# An antibody Fv against a DUF4926 domain-containing protein

The starting design was an antibody Fv modelled against a DUF4926 domain-containing protein from Rhodospirillales, of which the target sequence may be a single domain.

Target sequence: MQVVYVYQGGRDQALEGEVLELFPGARTLAATPGMQGMTEVTLEFPGGPVPDAVDRLRAMPRIVDAAPGSLGEGA

Starting design: VH: QVKLVESGGGVVQPGRSLRLSCEASGFTFRYYFMHWVRQAPGKGLEWVAVINKDGTTTYYADSVKGRFTISRDNSKNTVFMQMDSLRAEDTAVYYCHRIDYLPRYRNDYWGQGTLVTVSS VL: DIQMTQSPSTLSASVGDRVTITCRASQFINGYLAWYQQKPGKAPKLLIYKASNLKSGVPSRFSGSGSETHFTLTISSLQPDDVATYYCQEYKSSPLTFGQGTKVEIK

Structures and outcomes alike were computed, so every change in binding described here is a prediction rather than a measurement. Antibody residues carry H: or L: for the heavy or light chain, and residues without a prefix belong to the target. Numbering runs sequentially along each chain.

In the starting model, H:Tyr31 and H:Tyr32 of CDR-H1 lay against the target helix bearing Arg58, and H:Phe33 rested on Val64. H:Lys53 of CDR-H2 hydrogen bonded to the backbone where that helix ran into a loop. CDR-H3 spread H:Tyr101 and H:Leu102 across the target's strands and placed H:Asp100 near Asp65. The light chain met the stretch from Gly34 to Gln36 through L:Tyr32, L:Tyr91 and L:Lys92.

## The strand surface and the end of the helix

The L:Y32E mutant ranked lower than the starting design. L:Tyr32, in CDR-L1, had laid its ring against Gly34 and Met35 and hydrogen bonded to the Met35 backbone. With glutamate there, the complex could not be modelled reliably. A charged side chain was probably a poor cover for this largely nonpolar patch.

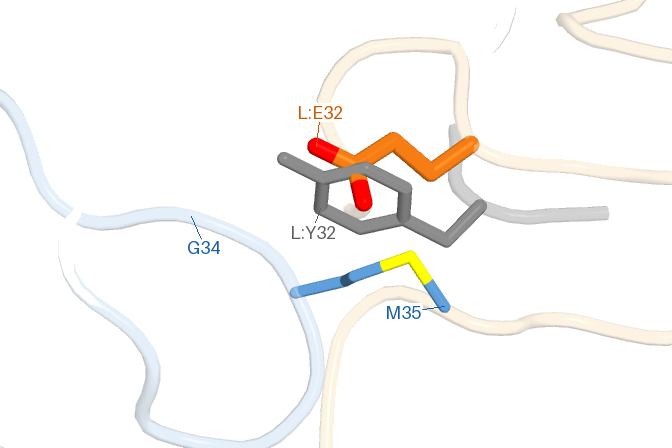
L:Y32E beside Gly34 and Met35, with the old side chain in gray, the new one in orange and target residues in blue. The close-ups each come from a single predicted structure, whose polar contacts are dashed; the discussion ignores those that don't recur across predictions.

Pairing H:L102Y with L:S93D left the ranking essentially unchanged, and the starting design was kept. H:Leu102 had reached Val4, Val6 and the strand from Asp65 to Ala67, whereas the tyrosine met only Ala66 and Ala67. In CDR-L3, L:Asp93 grazed Gln36 just as the serine had. The narrower footprint carried no evident cost, although the two substitutions could have offset each other.

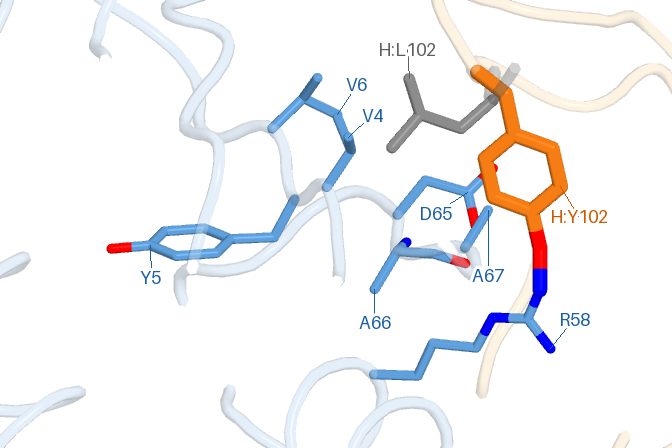
H:L102Y near Val4, Val6, Asp65, Ala66 and Ala67.

H:K53T underperformed in silico. H:Lys53 had hydrogen bonded to the backbone of Arg58, Met60 and Ile63, and without it the binding mode became uncertain. A lysine amine suits the exposed carbonyls at the end of a helix, and threonine was presumably too short to reach them.

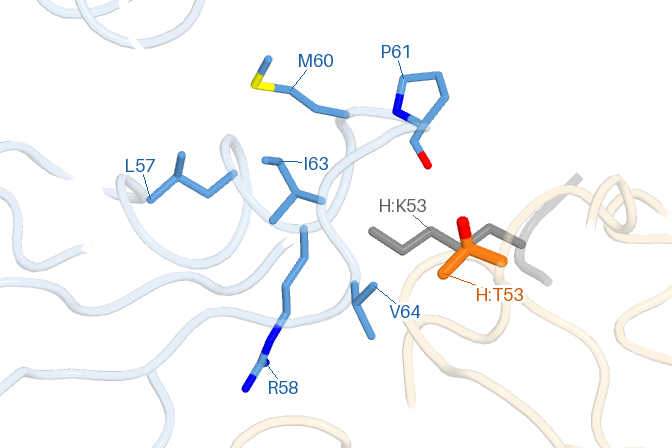
H:K53T laid onto the earlier design's pose, with Arg58, Met60 and Ile63.

## Around Gln36 and Met35

With L:S94Q, the design ranked higher. L:Ser94 had only brushed Gln36, but the longer glutamine lay against it and formed a hydrogen bond. An amide can both donate and accept, which makes it a natural partner for another glutamine. The gain came even though H:Tyr32 lost its contacts with Arg58 in this model, and the mutant became the best design so far.

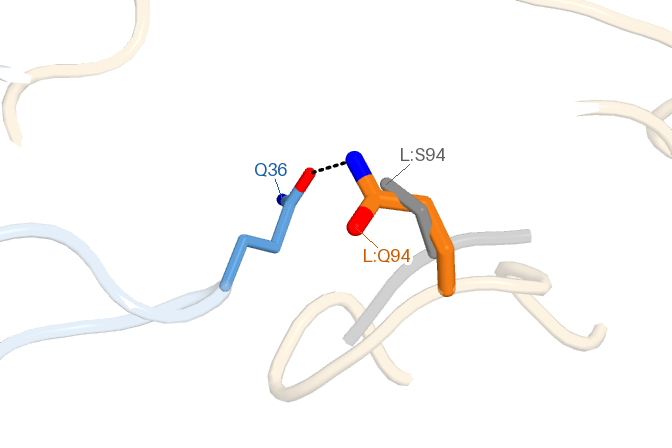
L:S94Q next to Gln36.

The CDR-H3 substitution H:R106Y ranked below that design. H:Arg106 had made only marginal contact with Met35, and the tyrosine found no consistent partner. Elsewhere, H:Tyr105 picked up Leu71 while L:Leu96 lost Gln36. These shifts did not clearly explain the decline.

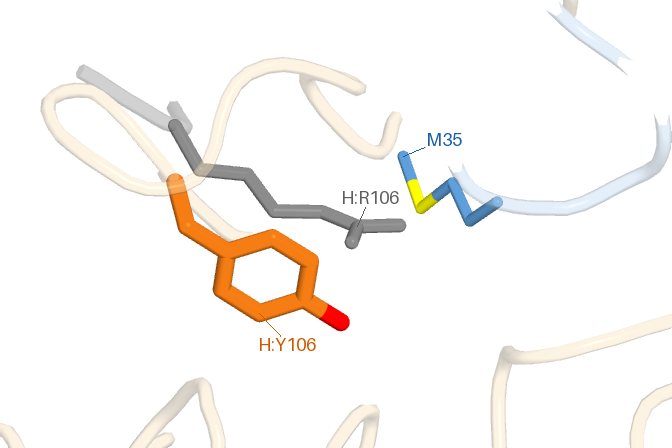
H:R106Y in relation to Met35.

A mutant combining H:K53Y and L:Y91Q underperformed by a wide margin. It removed the lysine that bonded to the backbone of Arg58, Met60 and Ile63 and touched Val64. It also replaced L:Tyr91, whose ring lay on Met35 and whose backbone bonded to Gln36. No dependable pose emerged. Losing the lysine had hurt before, but the damage here could not be divided between the two sites.

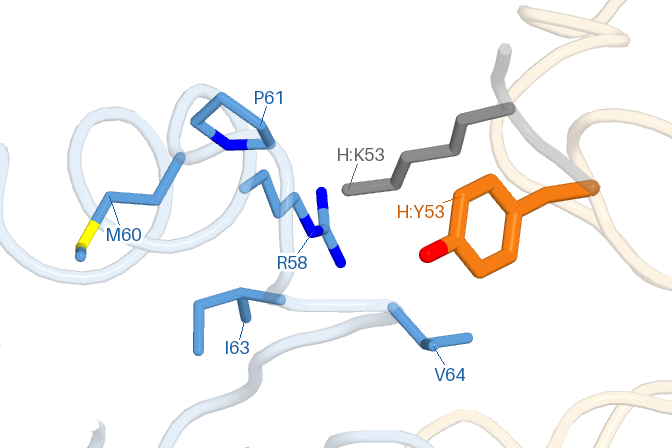
H:K53Y beside Arg58, Met60, Ile63 and Val64.

L:Y32I ranked far lower than the best design so far. The tyrosine's contacts with Gly34 and Met35 gave way to an unresolved binding mode. Isoleucine is nonpolar, but it is short and branched, which suggested that hydrophobicity alone could not replace a flat ring.

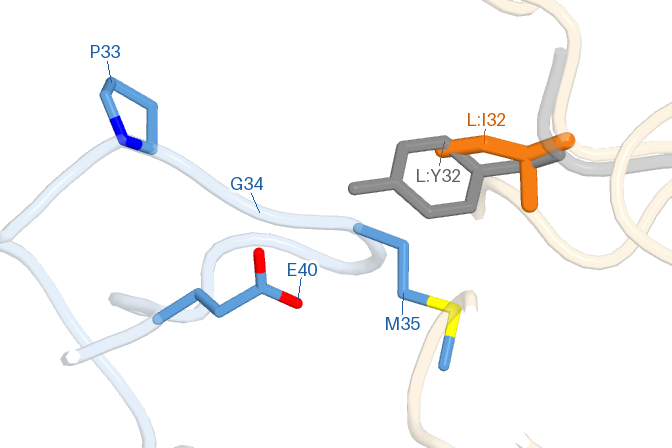
L:Y32I with Pro33, Gly34, Met35 and Glu40.

Methionine at the same site, L:Y32M, also ranked lower, though less severely. Again the Fv could not be placed with confidence. Methionine offered length and flexibility but, like glutamate and isoleucine, lacked both the aromatic face and the hydroxyl of tyrosine.

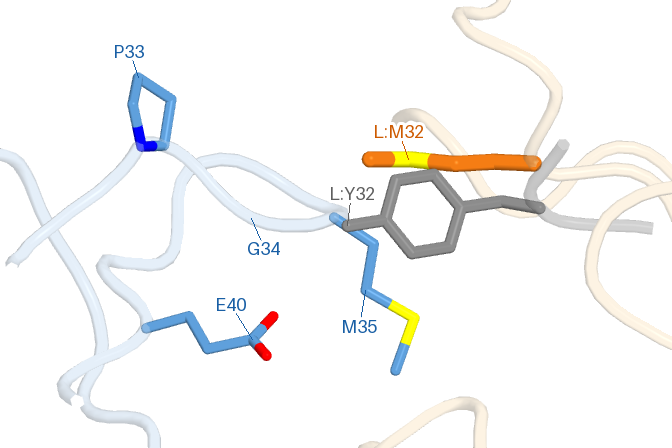
L:Y32M with Pro33, Gly34, Met35 and Glu40.

## CDR-H3 along the strands

Together, H:D100S and H:R106Y outperformed the best design so far in silico, and both were carried forward. H:Asp100 had sat at the fringe of Asp65. The serine stayed in light contact with Asp65 and Met35, while H:Tyr106 again had no regular partner. H:Tyr32 regained its hydrogen bond to Arg58, H:Leu102 reached Glu40 and H:Pro103 met Met35. Against that, H:Leu102 lost a backbone bond to Asp65, and L:Leu96 lost Gln36.

Because H:R106Y alone had ranked lower on the same background, the benefit probably came from H:D100S, either by itself or through the pairing. Removing a negative charge near Asp65 would plausibly have eased repulsion.

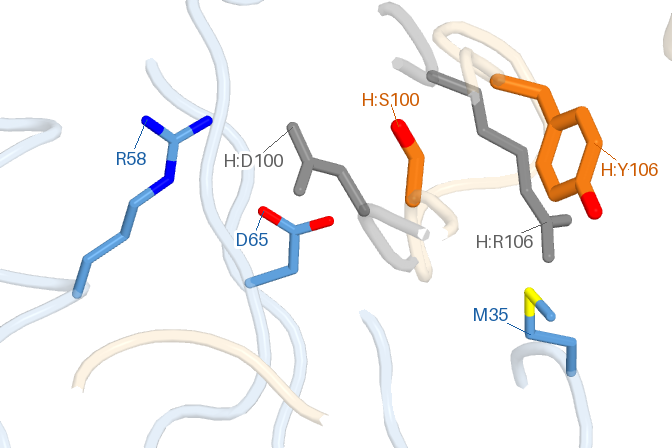
H:D100S and H:R106Y with Met35, Arg58 and Asp65.

H:Y105S fell far below the new best design. H:Tyr105 had rested on Ala67, which the serine scarcely reached. Both side chains carry a hydroxyl, so the loss pointed to the ring's bulk and reach, which suited the exposed surface beside a small alanine.

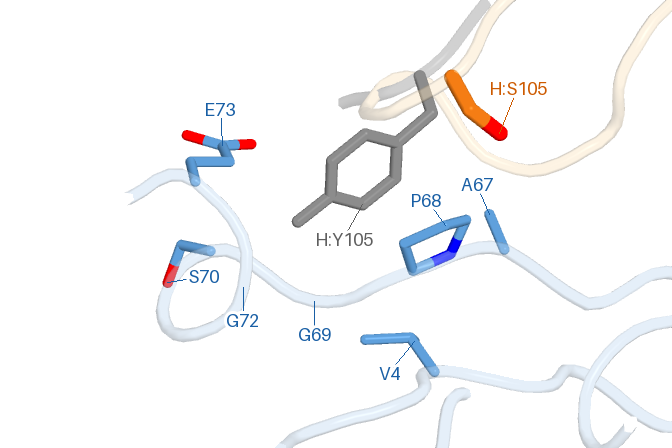
H:Y105S near Val4, Ala67, Pro68 and Gly69.

The H:I99R mutant underperformed in silico. H:Ile99 had only skimmed Met35, and the arginine made no lasting contact with the target. A backbone hydrogen bond appeared between L:Ser56 and Glu73, without rescuing the design. So little direct contact was lost that the isoleucine may have mattered more for supporting the loop.

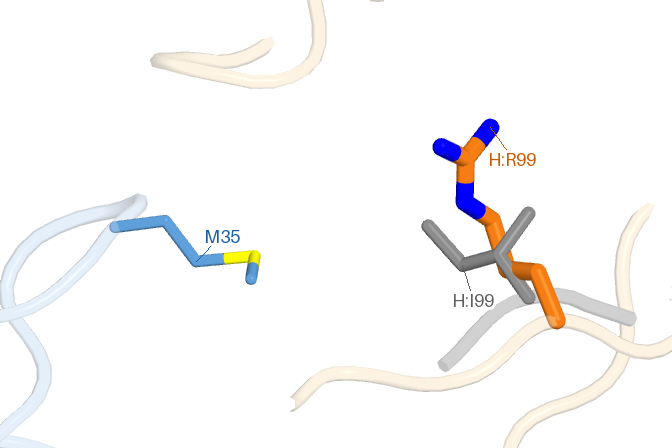
H:I99R in relation to Met35.

## The heavy chain at Val64 and Arg58

Introducing H:F33E gave a much lower ranking. H:Phe33 had covered Val64, and the glutamate mutant had no well-defined position on the target. Pressing a carboxylate against valine would cost it its surrounding water and offer no polar partner in return.

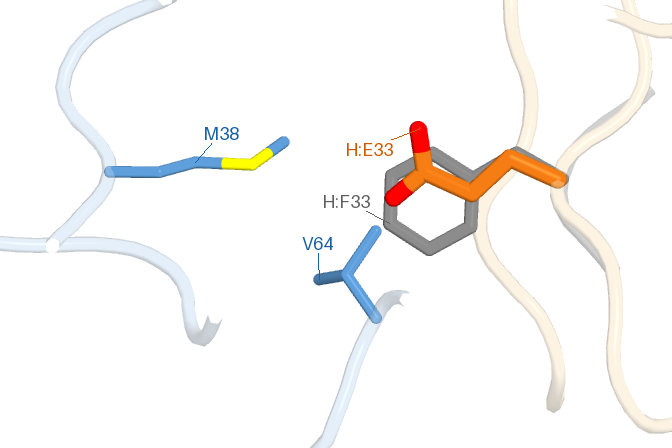
H:F33E beside Met38 and Val64.

H:F33P likewise ranked far lower. This time a pose was retained, and H:Lys53 gained contact with Pro61, but the proline only just reached Val64. Taken with the glutamate result, this suggested a need for a large nonpolar side chain, although proline may also have strained the loop.

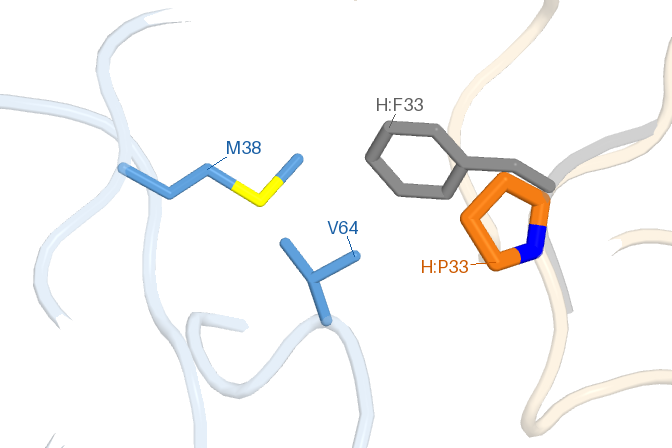
H:F33P beside Met38 and Val64.

Next door, H:Y32V underperformed heavily in silico. H:Tyr32 had both lain against Arg58 and hydrogen bonded to it, and valine did neither. H:Arg98 also ended up close to Arg58, bringing like charges together. New hydrogen bonds from H:Asn107 to the Gly74 backbone and from the L:Ser56 backbone to Glu73 did not compensate. Tyrosine probably suited the arginine by offering a ring and a polar tip together.

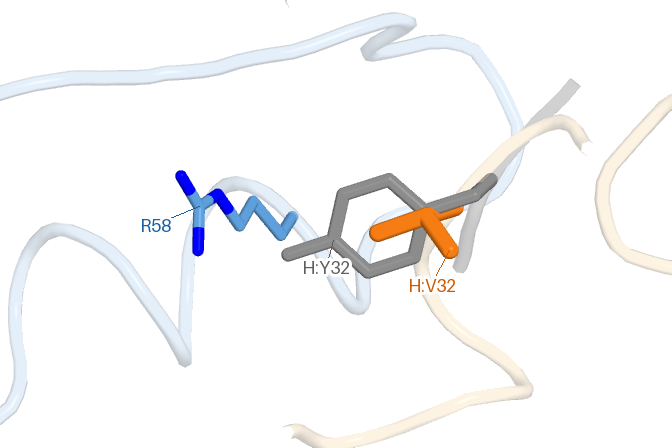
H:Y32V next to Arg58.

The charge reversal H:K53E ranked far below the best design so far. The lysine's bonds to the Arg58, Met60 and Ile63 backbone were gone, and the predicted pose was unreliable. Glutamate cannot normally donate to carbonyls and would tend to be repelled by them. Like threonine and tyrosine, it could not supply a positive donor on a long tether.

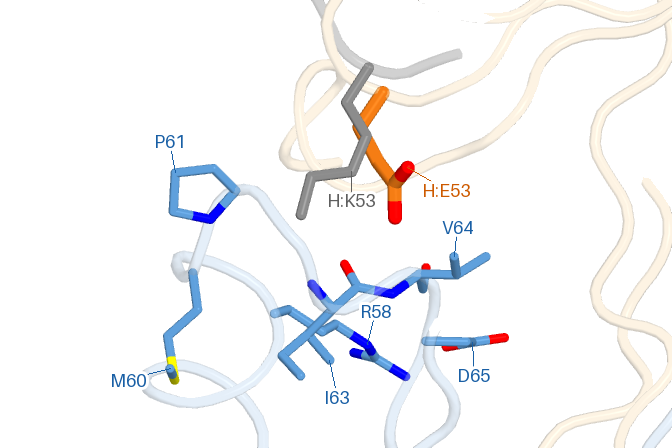
H:K53E laid onto the earlier design's pose, with Arg58, Met60, Ile63 and Asp65.

Combining H:Y32D with the reversion L:Q94S produced a mutant that ranked much lower. H:Asp32 replaced the tyrosine's contacts with a salt bridge to Arg58, but it also sat near the like-charged Asp65. H:Arg98 faced the opposite compromise, pairing with Asp65 while approaching Arg58. L:Ser94 gave up the glutamine's hold on Gln36. H:Leu102 lost Ala67 and H:Pro103 lost Met35, while H:Tyr105 gained Val4. Either substitution could have done harm, and the new salt bridges did not make up for it.

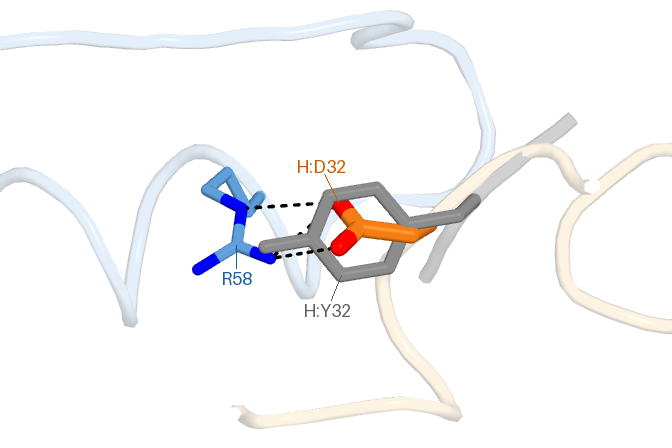
H:Y32D next to Arg58.

## The light-chain loops

L:P95K ranked higher and became the best design so far. Neither the proline nor the lysine at this CDR-L3 position made sustained contact with the target. However, the backbone of nearby L:Ser93 gained a hydrogen bond to Gln36, and H:Tyr105 extended onto Val4 and Leu71. The effect appeared indirect, perhaps because removing proline let the loop settle differently.

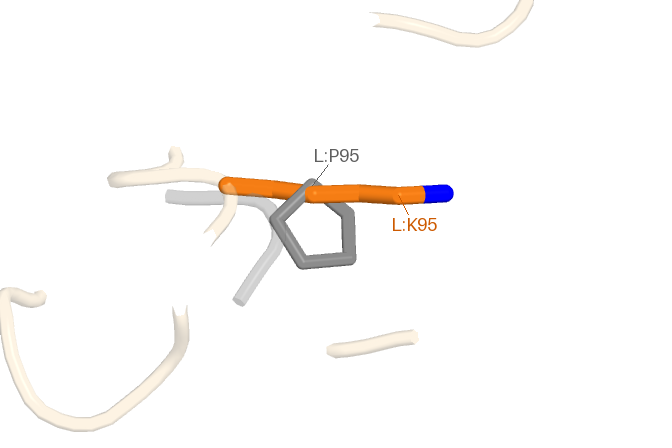
L:P95K, with no target residue close enough to be drawn.

On that background, L:Y32P underperformed in silico. L:Tyr32 had covered Gly34 and Met35, whereas proline kept only a slight contact with Met35. H:Tyr31 gained Asp55, and H:Tyr106 came against Asp65 and hydrogen bonded to it. But H:Arg104 lost a salt bridge to Glu40, and H:Tyr105 lost both Leu71 and its bond to the Gly69 backbone. The light-chain ring may therefore have helped to position the whole Fv.

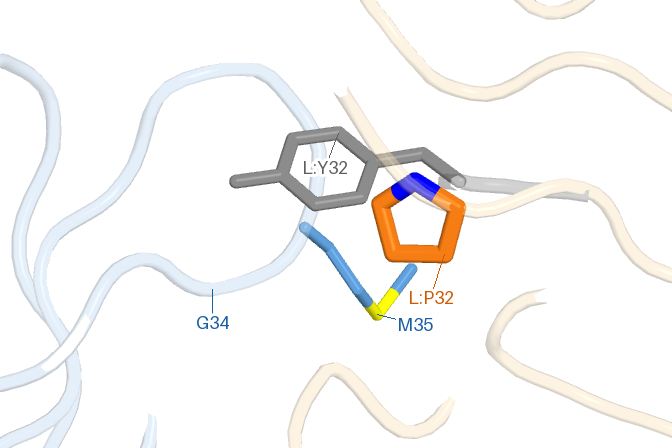
L:Y32P with Gly34 and Met35, the old binder laid onto the new pose.

## What the target favors

The best design overall carried H:D100S, H:R106Y, L:S94Q and L:P95K. It ranked far higher than the starting design, and its interface was predicted with confidence.

Final design: VH: QVKLVESGGGVVQPGRSLRLSCEASGFTFRYYFMHWVRQAPGKGLEWVAVINKDGTTTYYADSVKGRFTISRDNSKNTVFMQMDSLRAEDTAVYYCHRISYLPRYYNDYWGQGTLVTVSS VL: DIQMTQSPSTLSASVGDRVTITCRASQFINGYLAWYQQKPGKAPKLLIYKASNLKSGVPSRFSGSGSETHFTLTISSLQPDDVATYYCQEYKSQKLTFGQGTKVEIK

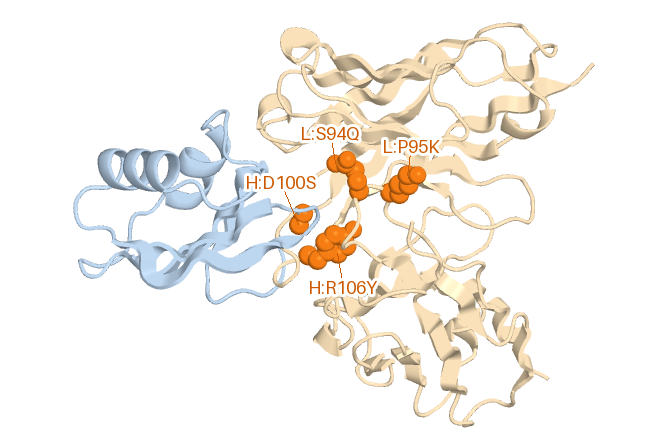
The whole final complex, with the target in pale blue, the binder in pale orange and the side chains that differ from the start as orange spheres.

The predictions favored aromatic side chains at several separate sites: H:Tyr32 on Arg58, H:Phe33 on Val64, L:Tyr32 over Gly34 and Met35, and H:Tyr105 between Val4, Ala67 and the loop around Leu71. They also favored the long, positive H:Lys53 at the end of the helix, and an amide at L:Gln94 beside Gln36. H:Tyr101, H:Leu102 and L:Tyr91 covered the strands, and H:Arg104 paired with Glu40, although none of these was tested alone.

Away from the main contacts, the models preferred lysine to proline at L:95 and isoleucine to arginine at H:99. They also appeared to prefer a small neutral residue at H:100, near Asp65, while tyrosine at H:106 was favorable only alongside that serine. What they disfavored was trading the key rings for smaller or nonaromatic side chains, removing the lysine from the helix end, and placing carboxylates against nonpolar patches, backbone carbonyls or Asp65.